The target is BolA-like protein 2.

Target sequence: MELSAEYLREKLQRDLEAEHVEVEDTTPNRCASSFRVLVVSAKFEGKPLLQRHRLVNTCLAEELLHIHAFEQKTLTPEQWAREQQK

Starting antibody Fv, with heavy (HC) and light (LC) chains each numbered sequentially: VH: QVQLVQSGAEVKKPGASVKVSCKASGYNLLYALIHWVRQAPGQGLEWMGRILLKDGSTKYAPRLQDRVTMTRDTSTSTVYMELSSLRSEDTAVYYCARSSHNHRFYWGQGTTVTVSS VL: DVVMTQSPLSLPVTLGQPASISCKSSQSLLSYFGNNRLNWFQQRPGQSPRRLIYEASNRVSGVPDRFSGSGSGTDFTLKISRVEAEDVGVYYCMQDLHSTITFGQGTRLEIK

This is the structural model for those sequences.
């Protein structure tokens, strides 16, 4: 089985109703699959960071069994709008 | 090796629907997104949407979302694109396509759909 | 939707001479992680398209090194250093930063 950035982006966008998702494949040559993700979703509003990350981890529970390293950035739409003004 | 084989040419009247099939084979099929792209005669490429074979989830181009439906049959590794309420401007070659981790974009042979009164 | 605008739309070129095609996007294609989600496709007469360039500047394996891509943000360029007869066709830029894909209107390259 080979996970792709395109698949992860689609799954995160659908399951978290995200307004924006970016996925980067960070796999080093001799390692198992690694990814970093940006997820922008209203479902993160009012939630502390740990709860936001748990929402992502629950969404990808099956996939994470096959991912060696996984980094995530979880933003509300308001946080994302501020990020884009920098 | 990745291969996408599409159903044959279709001639339709305005107001009808068309359903084009795309049989996929090769590496990592369940996790692939299958895109549909059309090209009217002498015109450019227009992305219509895509479907994930694994669970049938879809995303459609906003301009077409009211008329396009994509489905799949995992037992035959086949995806389908149905376009309803056909108009003459829907006359085009319809392609299915998928990306791969080698950064190639694999295309079916195309299906000509002609809409004429 | 991200609108992709190509220029020129028709590009006659003498064999062996360079060619340059511009693509501008209505929104930045620079990802949060610092890569540009801009692709170039070639469609030869009577054929399905093929990808030439991904992430603005990376050639797909098997694409001749006379093809190069450059640019960042909203302005991108495809260059052919020495046009050959087999380069005739239509060239499209395409963005895939979002799950909704959009193509430029195409640039027809012809030998004059």
């Amino acid at each position: 089985m080979e996970l792709s950035a395109e698949y992860l982006r689609e799954k995160l966008q659908r399951d978290l109703e995200a307004e924006h998702v970016e996925v980067e494949d960070t796999t080093p040559n001799r390692c198992a699959s690694s990814f970093r993700v940006l997820v922008v979703s209203a479902k993160f509003e009012g939630k502390p960071l740990l709860q936001r990350h748990r929402l992502v981890n629950t969404c990808l529970a099956e996939e994470l069994l096959h991912i060696h390293a996984f980094e995530q950035k979880t933003l509300t739409p308001e946080q994302w709008a501020r990020e884009q003004q920098k | 090796q990745v291969q996408l084989v599409q159903s044959g040419a279709e001639v339709k009247k305005p107001g009808a629907s068309v359903k084009v099939s795309c049989k996929a084979s090769g590496y990592n099929l369940l996790y692939a997104l299958i895109h549909w792209v059309r090209q009217a005669p002498g015109q450019g490429l227009e992305w219509m949407g895509r479907i994930l074979l694994k669970d049938g989830s879809t995303k459609y181009a906003p301009r077409l979302q009211d008329r396009v439906t994509m489905t799949r049959d995992t037992s035959t590794s086949t995806v389908y694109m149905e376009l309803s309420s056909l108009r003459s401007e829907d006359t085009a070659v319809y392609y299915c396509a998928r990306s791969s981790h080698n950064h190639r974009f694999y295309w079916g042979q195309g299906t000509t759909v002609t809409v004429s009164s | 939707d991200v609108v992709m605008t190509q220029s020129p739309l028709s590009l006659p070129v003498t064999l062996g001479q360079p060619a340059s095609i511009s693509c501008k996007s209505s929104q930045s294609l620079l990802s949060y992680f610092g890569n540009n989600r801009l692709n170039w496709f070639q469609q030869r007469p009577g054929q399905s398209p093929r990808r030439l360039i991904y992430e603005a500047s990376n050639r797909v394996s098997g694409v001749p090194d006379r093809f190069s891509g450059s640019g960042s943000g909203t302005d991108f360029t495809l260059k052919i250093s020495r046009v050959e007869a087999e380069d005739v066709g239509v060239y499209y830029c395409m963005q895939d930063l979002h799950s909704t894909i959009t193509f430029g209107q195409g640039t027809r390259l012809e030998i004059k």

All structures and effects described here are predictions from a structural model, plausible but untested by experiment.

Once LC Tyr32Arg + LC Phe33His is introduced, the predicted interaction with the target weakens sharply relative to the reference, the best design so far, which here is the starting antibody. In the reference, LC Tyr32 rests against target Leu38, Lys73 and Trp80, while LC Phe33 covers the target's strand residues Glu22, Glu24, Arg36, Val37 and Leu38. The variant cannot be placed reliably, so its contacts are unknown. Polar side chains in this CDR-L1 pair probably suit the partly nonpolar surface poorly.

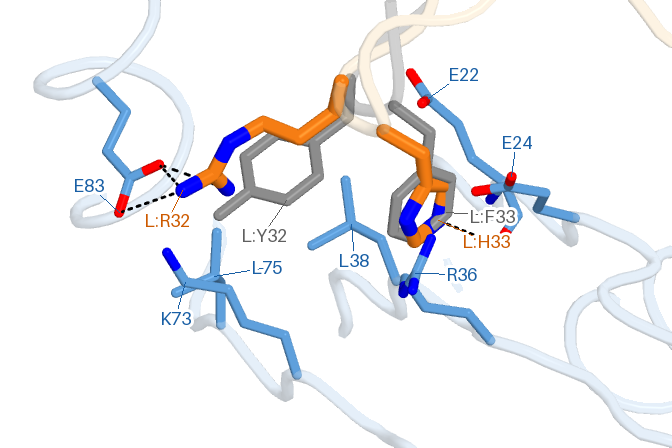
LC Tyr32Arg + LC Phe33His near target Glu22, Arg36, Leu38 and Lys73, with old side chains in gray, new ones in orange and target residues in blue. Here and below, any dashes link polar atoms that lie close in one sampled model; some don't hold up in repeat predictions, and the text doesn't count them.

With HC Leu52Phe + LC Asp96Asn as the modification, predicted affinity holds steady. The larger ring in CDR-H2 keeps the leucine's contact with target Tyr7 and also reaches target Glu10, Lys11 and Arg14. Meanwhile, the backbone hydrogen bonds from LC positions 96 and 97 to target Arg9 disappear, and HC Asn28 lets go of target Glu2. Gains and losses may cancel, and neither replacement is kept.

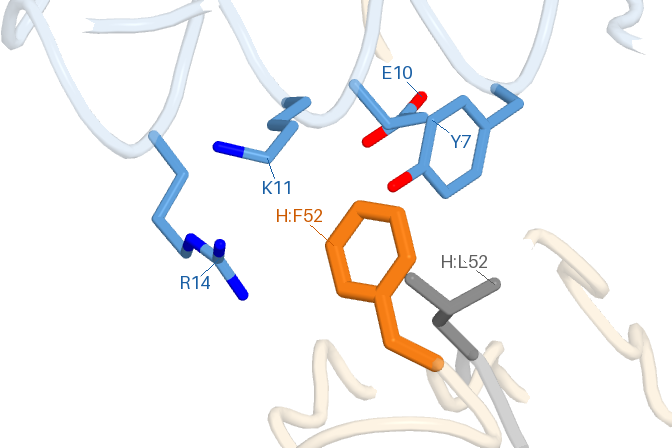
HC Leu52Phe beside target Tyr7, Glu10, Lys11 and Arg14.

The binder with HC Leu33Tyr + LC Asp96Trp is predicted to match the reference. In CDR-H1, HC Leu33 lies against Glu6 and Glu10 of a target helix, whereas the tyrosine meets Glu6 and Tyr7. The tryptophan only grazes target Glu6. HC Arg50 gains a salt bridge to that glutamate, but HC Asp55 and HC Ser57 lose their polar links to target Arg14. The added bulk brings no net benefit, and the reference stands.

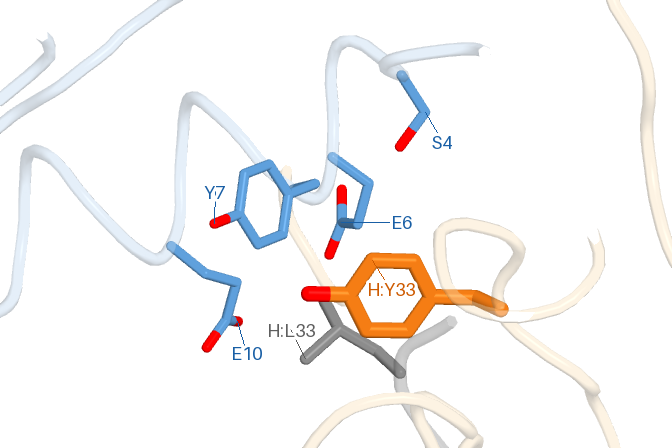
HC Leu33Tyr among target Ser4, Glu6, Tyr7 and Glu10.

Once HC Asn28Asp is introduced, the modelled interaction persists essentially unaltered. Like the asparagine, this CDR-H1 aspartate touches target Glu2 and hydrogen bonds to its backbone. It adds contact with target Met1 but brings a negative charge close to that of Glu2, which may offset any gain. The reference is unchanged.

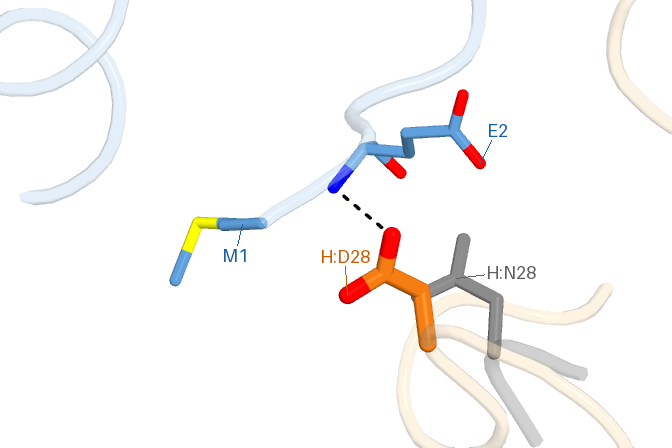
HC Asn28Asp next to target Met1 and Glu2.

When the binder is modified through LC Ser31Arg + LC Phe33Lys, its predicted affinity falls steeply. LC Ser31 only brushes target Glu22 in the reference, whereas LC Phe33 makes broad contact with the strands. No dependable arrangement emerges for the variant. Positive charges might look attractive near target Glu22 and Glu24, but that patch also holds Arg36, Val37 and Leu38, so lysine is plausibly a poor substitute for the ring. The pair is discarded.

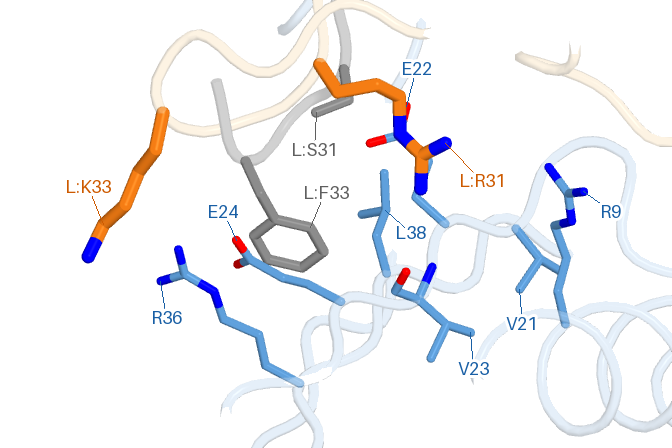
LC Ser31Arg + LC Phe33Lys, laid onto the reference pose, with target Glu22, Glu24, Arg36 and Leu38.

The binder with HC Ser57Met + LC Leu97Val is expected to bind about as well as the reference. Methionine in CDR-H2 lies against target Glu10 and Arg14, giving up the serine's hydrogen bonds to both. In CDR-L3, valine loses the leucine's contact with target Glu22 and its backbone hydrogen bond to target Arg9. These contacts seem either dispensable or balanced by the new packing, and the variant is set aside.

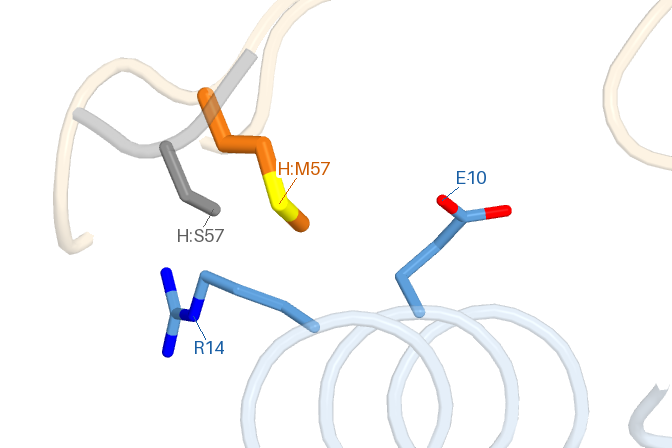
HC Ser57Met with target Glu10 and Arg14.

Once LC Phe33Ile + LC Leu97Arg is introduced, the computed interaction weakens greatly. Both original side chains touch target Glu22, so the pair disturbs the strand surface from two loops at once. The variant's position is too uncertain to read contacts from. The branched isoleucine may fit badly despite being hydrophobic, or the arginine may be repelled by target Arg9. The two effects cannot be separated, and neither replacement is retained.

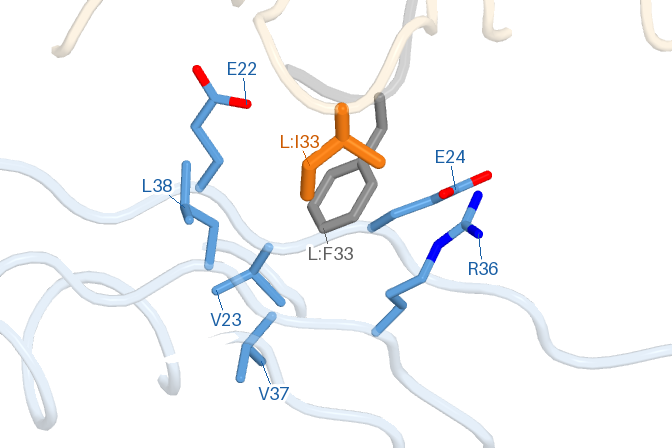
LC Phe33Ile with target Glu22, Val23, Glu24, Arg36, Val37 and Leu38.

Modified through HC Asn28Ser, the binder holds steady in predicted affinity. The smaller serine still touches target Glu2 and hydrogen bonds to it, which suggests that several small polar side chains can serve here. Elsewhere, LC Asp96 and LC Leu97 lose their backbone hydrogen bonds to target Arg9 at no evident cost. The starting design remains the reference.

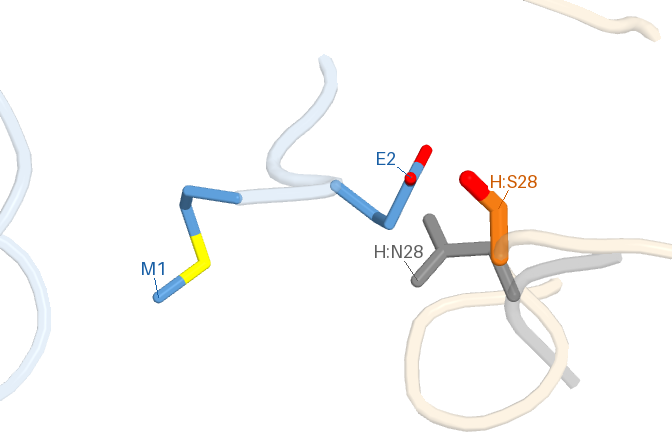
HC Asn28Ser beside target Met1 and Glu2.

The binder with LC Phe33Ala + LC Arg37Tyr is predicted to underperform the reference by a wide margin. Alanine makes a backbone hydrogen bond to target Glu22 but provides none of the ring's packing. The tyrosine removes a positive charge near target Arg9 and hydrogen bonds to the backbone of target Val23. Since both of those changes look helpful, the missing ring is the likelier cause, although this variant does not isolate it. Both replacements are dropped.

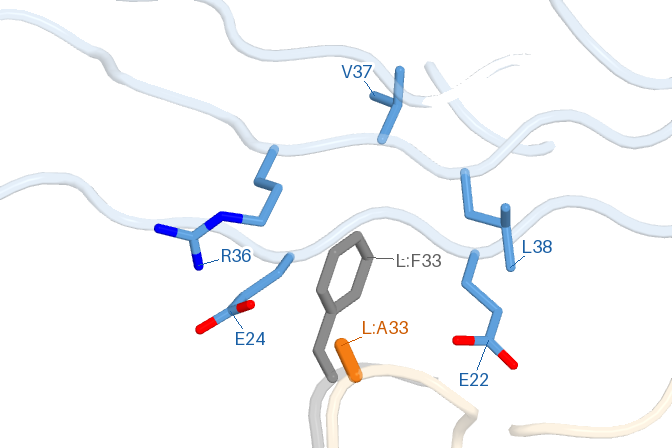
LC Phe33Ala facing target Glu22, Glu24, Arg36, Val37 and Leu38.

Once LC Tyr32Asn is introduced, the predicted interaction becomes far weaker. Asparagine keeps the backbone hydrogen bond to target Glu22, adds another bond to it, and still touches target Leu38 and Trp80. Contact with target Lys73 is lost, however, and CDR-L3 loses contacts with target Arg9 and Glu22. Because this replacement comes alone, the loss traces to LC position 32. The large aromatic side chain probably supplies a fit that an added hydrogen bond cannot replace, and the tyrosine stays.

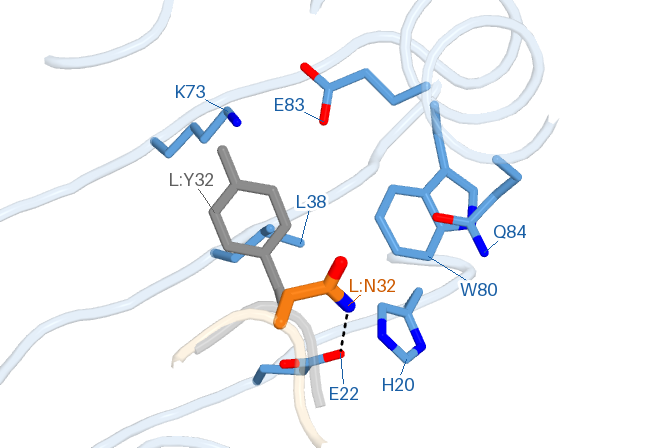
LC Tyr32Asn among target Glu22, Leu38, Lys73 and Trp80.

When the binder is modified through HC His101Lys, its predicted affinity rises. Both the old and new CDR-H3 side chains lie against target Glu2, and LC Leu97 loses its backbone hydrogen bond to target Arg9, so the contacts alone do not explain the gain. One reasonable inference is that lysine, longer and more reliably positive than histidine, suits the acidic surroundings of target Glu2 and Asp25. This variant becomes the reference.

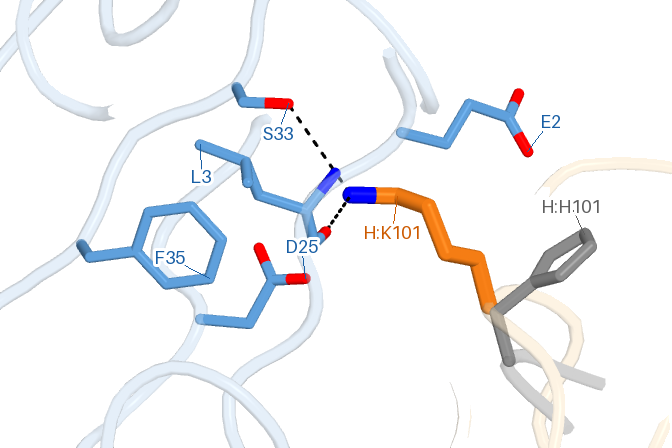
HC His101Lys near target Glu2, Leu3 and Asp25.

The binder with LC Phe33Leu matches the new reference in predicted binding. Leucine covers much the same target surface as the ring, including Glu22, Arg36, Val37 and Leu38, and makes backbone hydrogen bonds to Glu22 and Arg36. Aromaticity therefore seems unnecessary here, provided that a nonpolar side chain has suitable size and shape. The earlier isoleucine differs in branching and comes with a second replacement. With no clear gain, phenylalanine is retained.

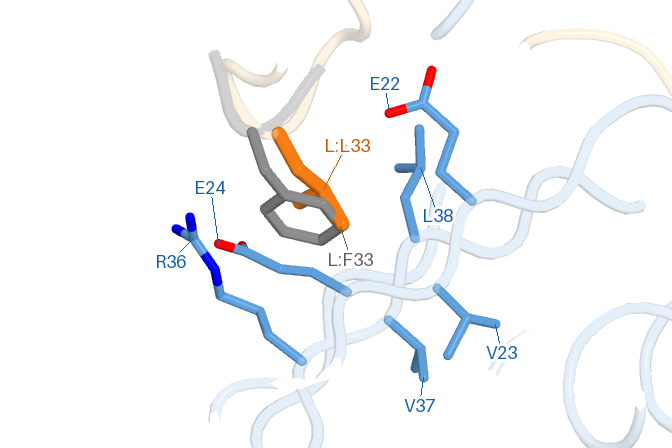
LC Phe33Leu alongside target Glu22, Val23, Glu24, Arg36, Val37 and Leu38.

Once LC Asp96Ile + LC Ser99Gly is introduced, the computed interaction stays much as it is. Isoleucine gives up the aspartate's backbone hydrogen bond to target Arg9 and only skims target Glu6. At LC position 99, a marginal contact with target Gln13 gives way to an equally faint one with Arg9. This stretch of CDR-L3 appears to contribute little, and the pair is not carried forward.

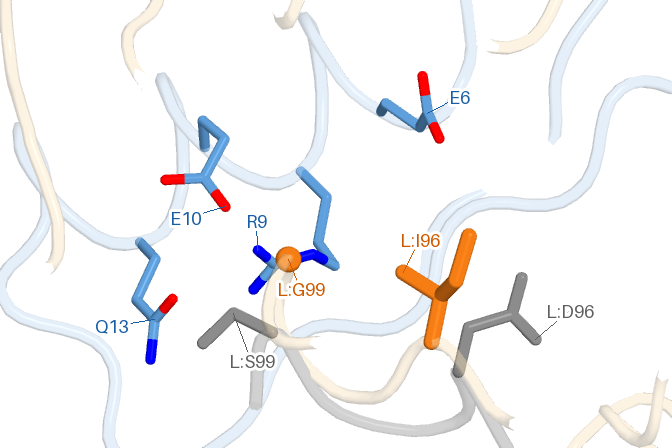
LC Asp96Ile + LC Ser99Gly near target Glu6, Arg9, Glu10 and Gln13.

With HC His35Asn + LC Asn35Lys as the modification, predicted affinity rises. In CDR-L1, the asparagine's hydrogen bond to target Glu24 becomes a lysine salt bridge, while LC Tyr32 and LC Phe33 are preserved. HC His35 is scarcely in contact with target Glu6, and its successor has no consistent target partner. The salt bridge is the more obvious explanation, though an indirect contribution from the HC replacement cannot be excluded. Both join HC Lys101 in the reference.

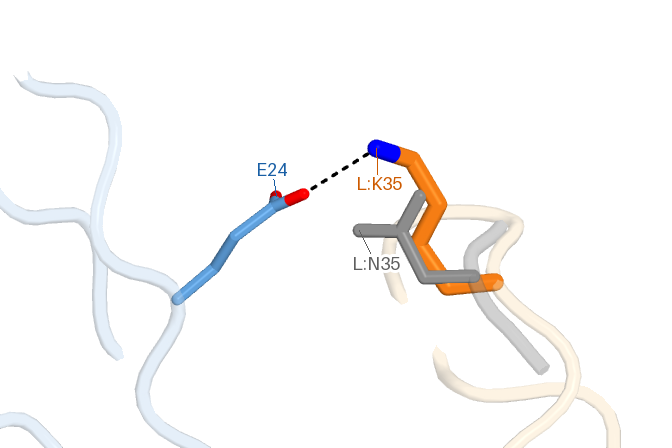
LC Asn35Lys with target Glu24.

The binder with HC Asn28Asp + HC Ser57Asp is predicted to outbind the reference. HC Ser57 has only slight contact with target Arg14 in that reference, whereas aspartate settles against it and forms a salt bridge. Nearby, HC Lys59 gains a salt bridge to target Glu10. HC Asp28 still touches target Glu2 despite their like charges, though the hydrogen bond to its backbone is gone. Its neutral result alone points toward HC Asp57 as the source of the gain, but that comparison uses an earlier reference. Both replacements are carried forward.

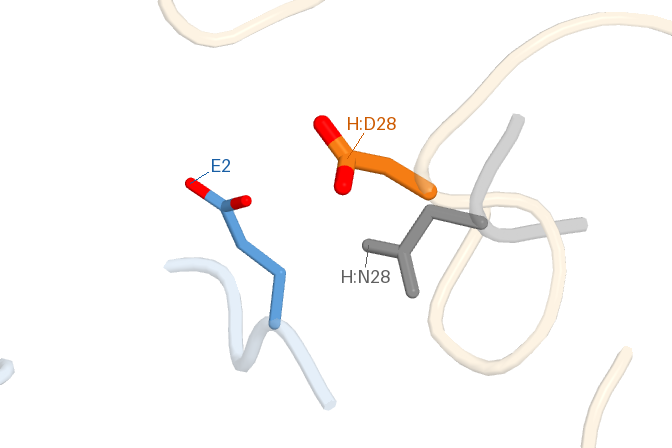
HC Asn28Asp beside target Glu2.

Once LC Ile101Tyr is introduced, the modelled interaction is about as strong as before. The CDR-L3 isoleucine makes no lasting contact with the target, while tyrosine reaches target Arg9, lying against it and forming a hydrogen bond. HC Leu33 meanwhile loses contact with target Glu10, perhaps cancelling the benefit. The replacement is not adopted.

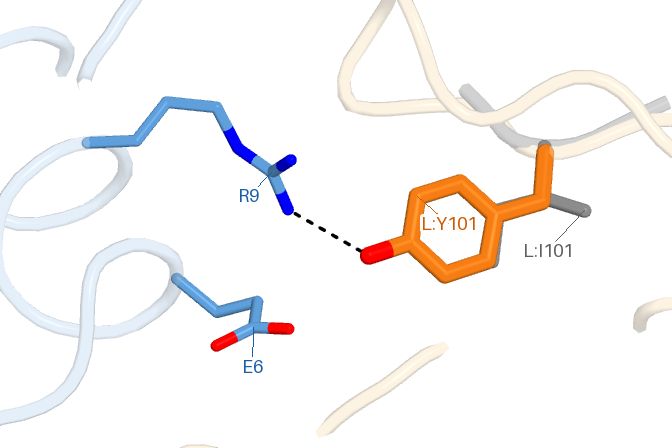
LC Ile101Tyr near target Glu6 and Arg9.

The best design overall carries HC Asn28Asp + HC His35Asn + HC Ser57Asp + HC His101Lys + LC Asn35Lys. It is predicted to bind far better than the starting antibody, and its interface is modelled with confidence.

Final sequence: VH: QVQLVQSGAEVKKPGASVKVSCKASGYDLLYALINWVRQAPGQGLEWMGRILLKDGDTKYAPRLQDRVTMTRDTSTSTVYMELSSLRSEDTAVYYCARSSKNHRFYWGQGTTVTVSS VL: DVVMTQSPLSLPVTLGQPASISCKSSQSLLSYFGKNRLNWFQQRPGQSPRRLIYEASNRVSGVPDRFSGSGSGTDFTLKISRVEAEDVGVYYCMQDLHSTITFGQGTRLEIK

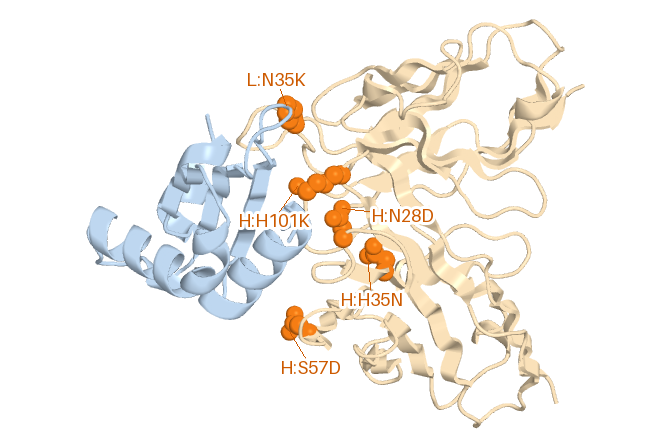
The whole final complex, with the target in pale blue, the binder in pale orange and side chains that differ from the start as orange spheres.

Against this target, the predictions favor a bulky, largely nonpolar anchor on the strand surface. LC position 32 does best with tyrosine, set against target Leu38, Lys73 and Trp80. LC position 33 takes phenylalanine or leucine across target Glu22, Arg36, Val37 and Leu38. In the final design, HC Tyr31, HC Leu33 and HC Leu52 add packing along the target's N-terminus and adjoining helix, although HC Tyr31 is never varied.

Around that anchor, the predictions favor complementary charges. In the final model, HC Lys101 forms salt bridges with target Glu2 and Asp25 and hydrogen bonds to the backbone of target Leu3, while LC Lys35 pairs with target Glu24. HC Asp55 and HC Asp57 engage target Arg14, and HC Arg50 and HC Lys59 engage target Glu10. Of these, only HC Lys101 has its benefit isolated by a single replacement.

The predictions argue against trading the LC 32 and 33 side chains for small, polar or charged ones, even where a new hydrogen bond results, and against combining LC Ile33 with LC Arg97. HC position 28 tolerates asparagine, aspartate or serine. Variants with larger rings at HC positions 33 and 52, or with changes at LC positions 96, 99 and 101, bring no net gain, so extra contact alone is not enough to raise predicted affinity.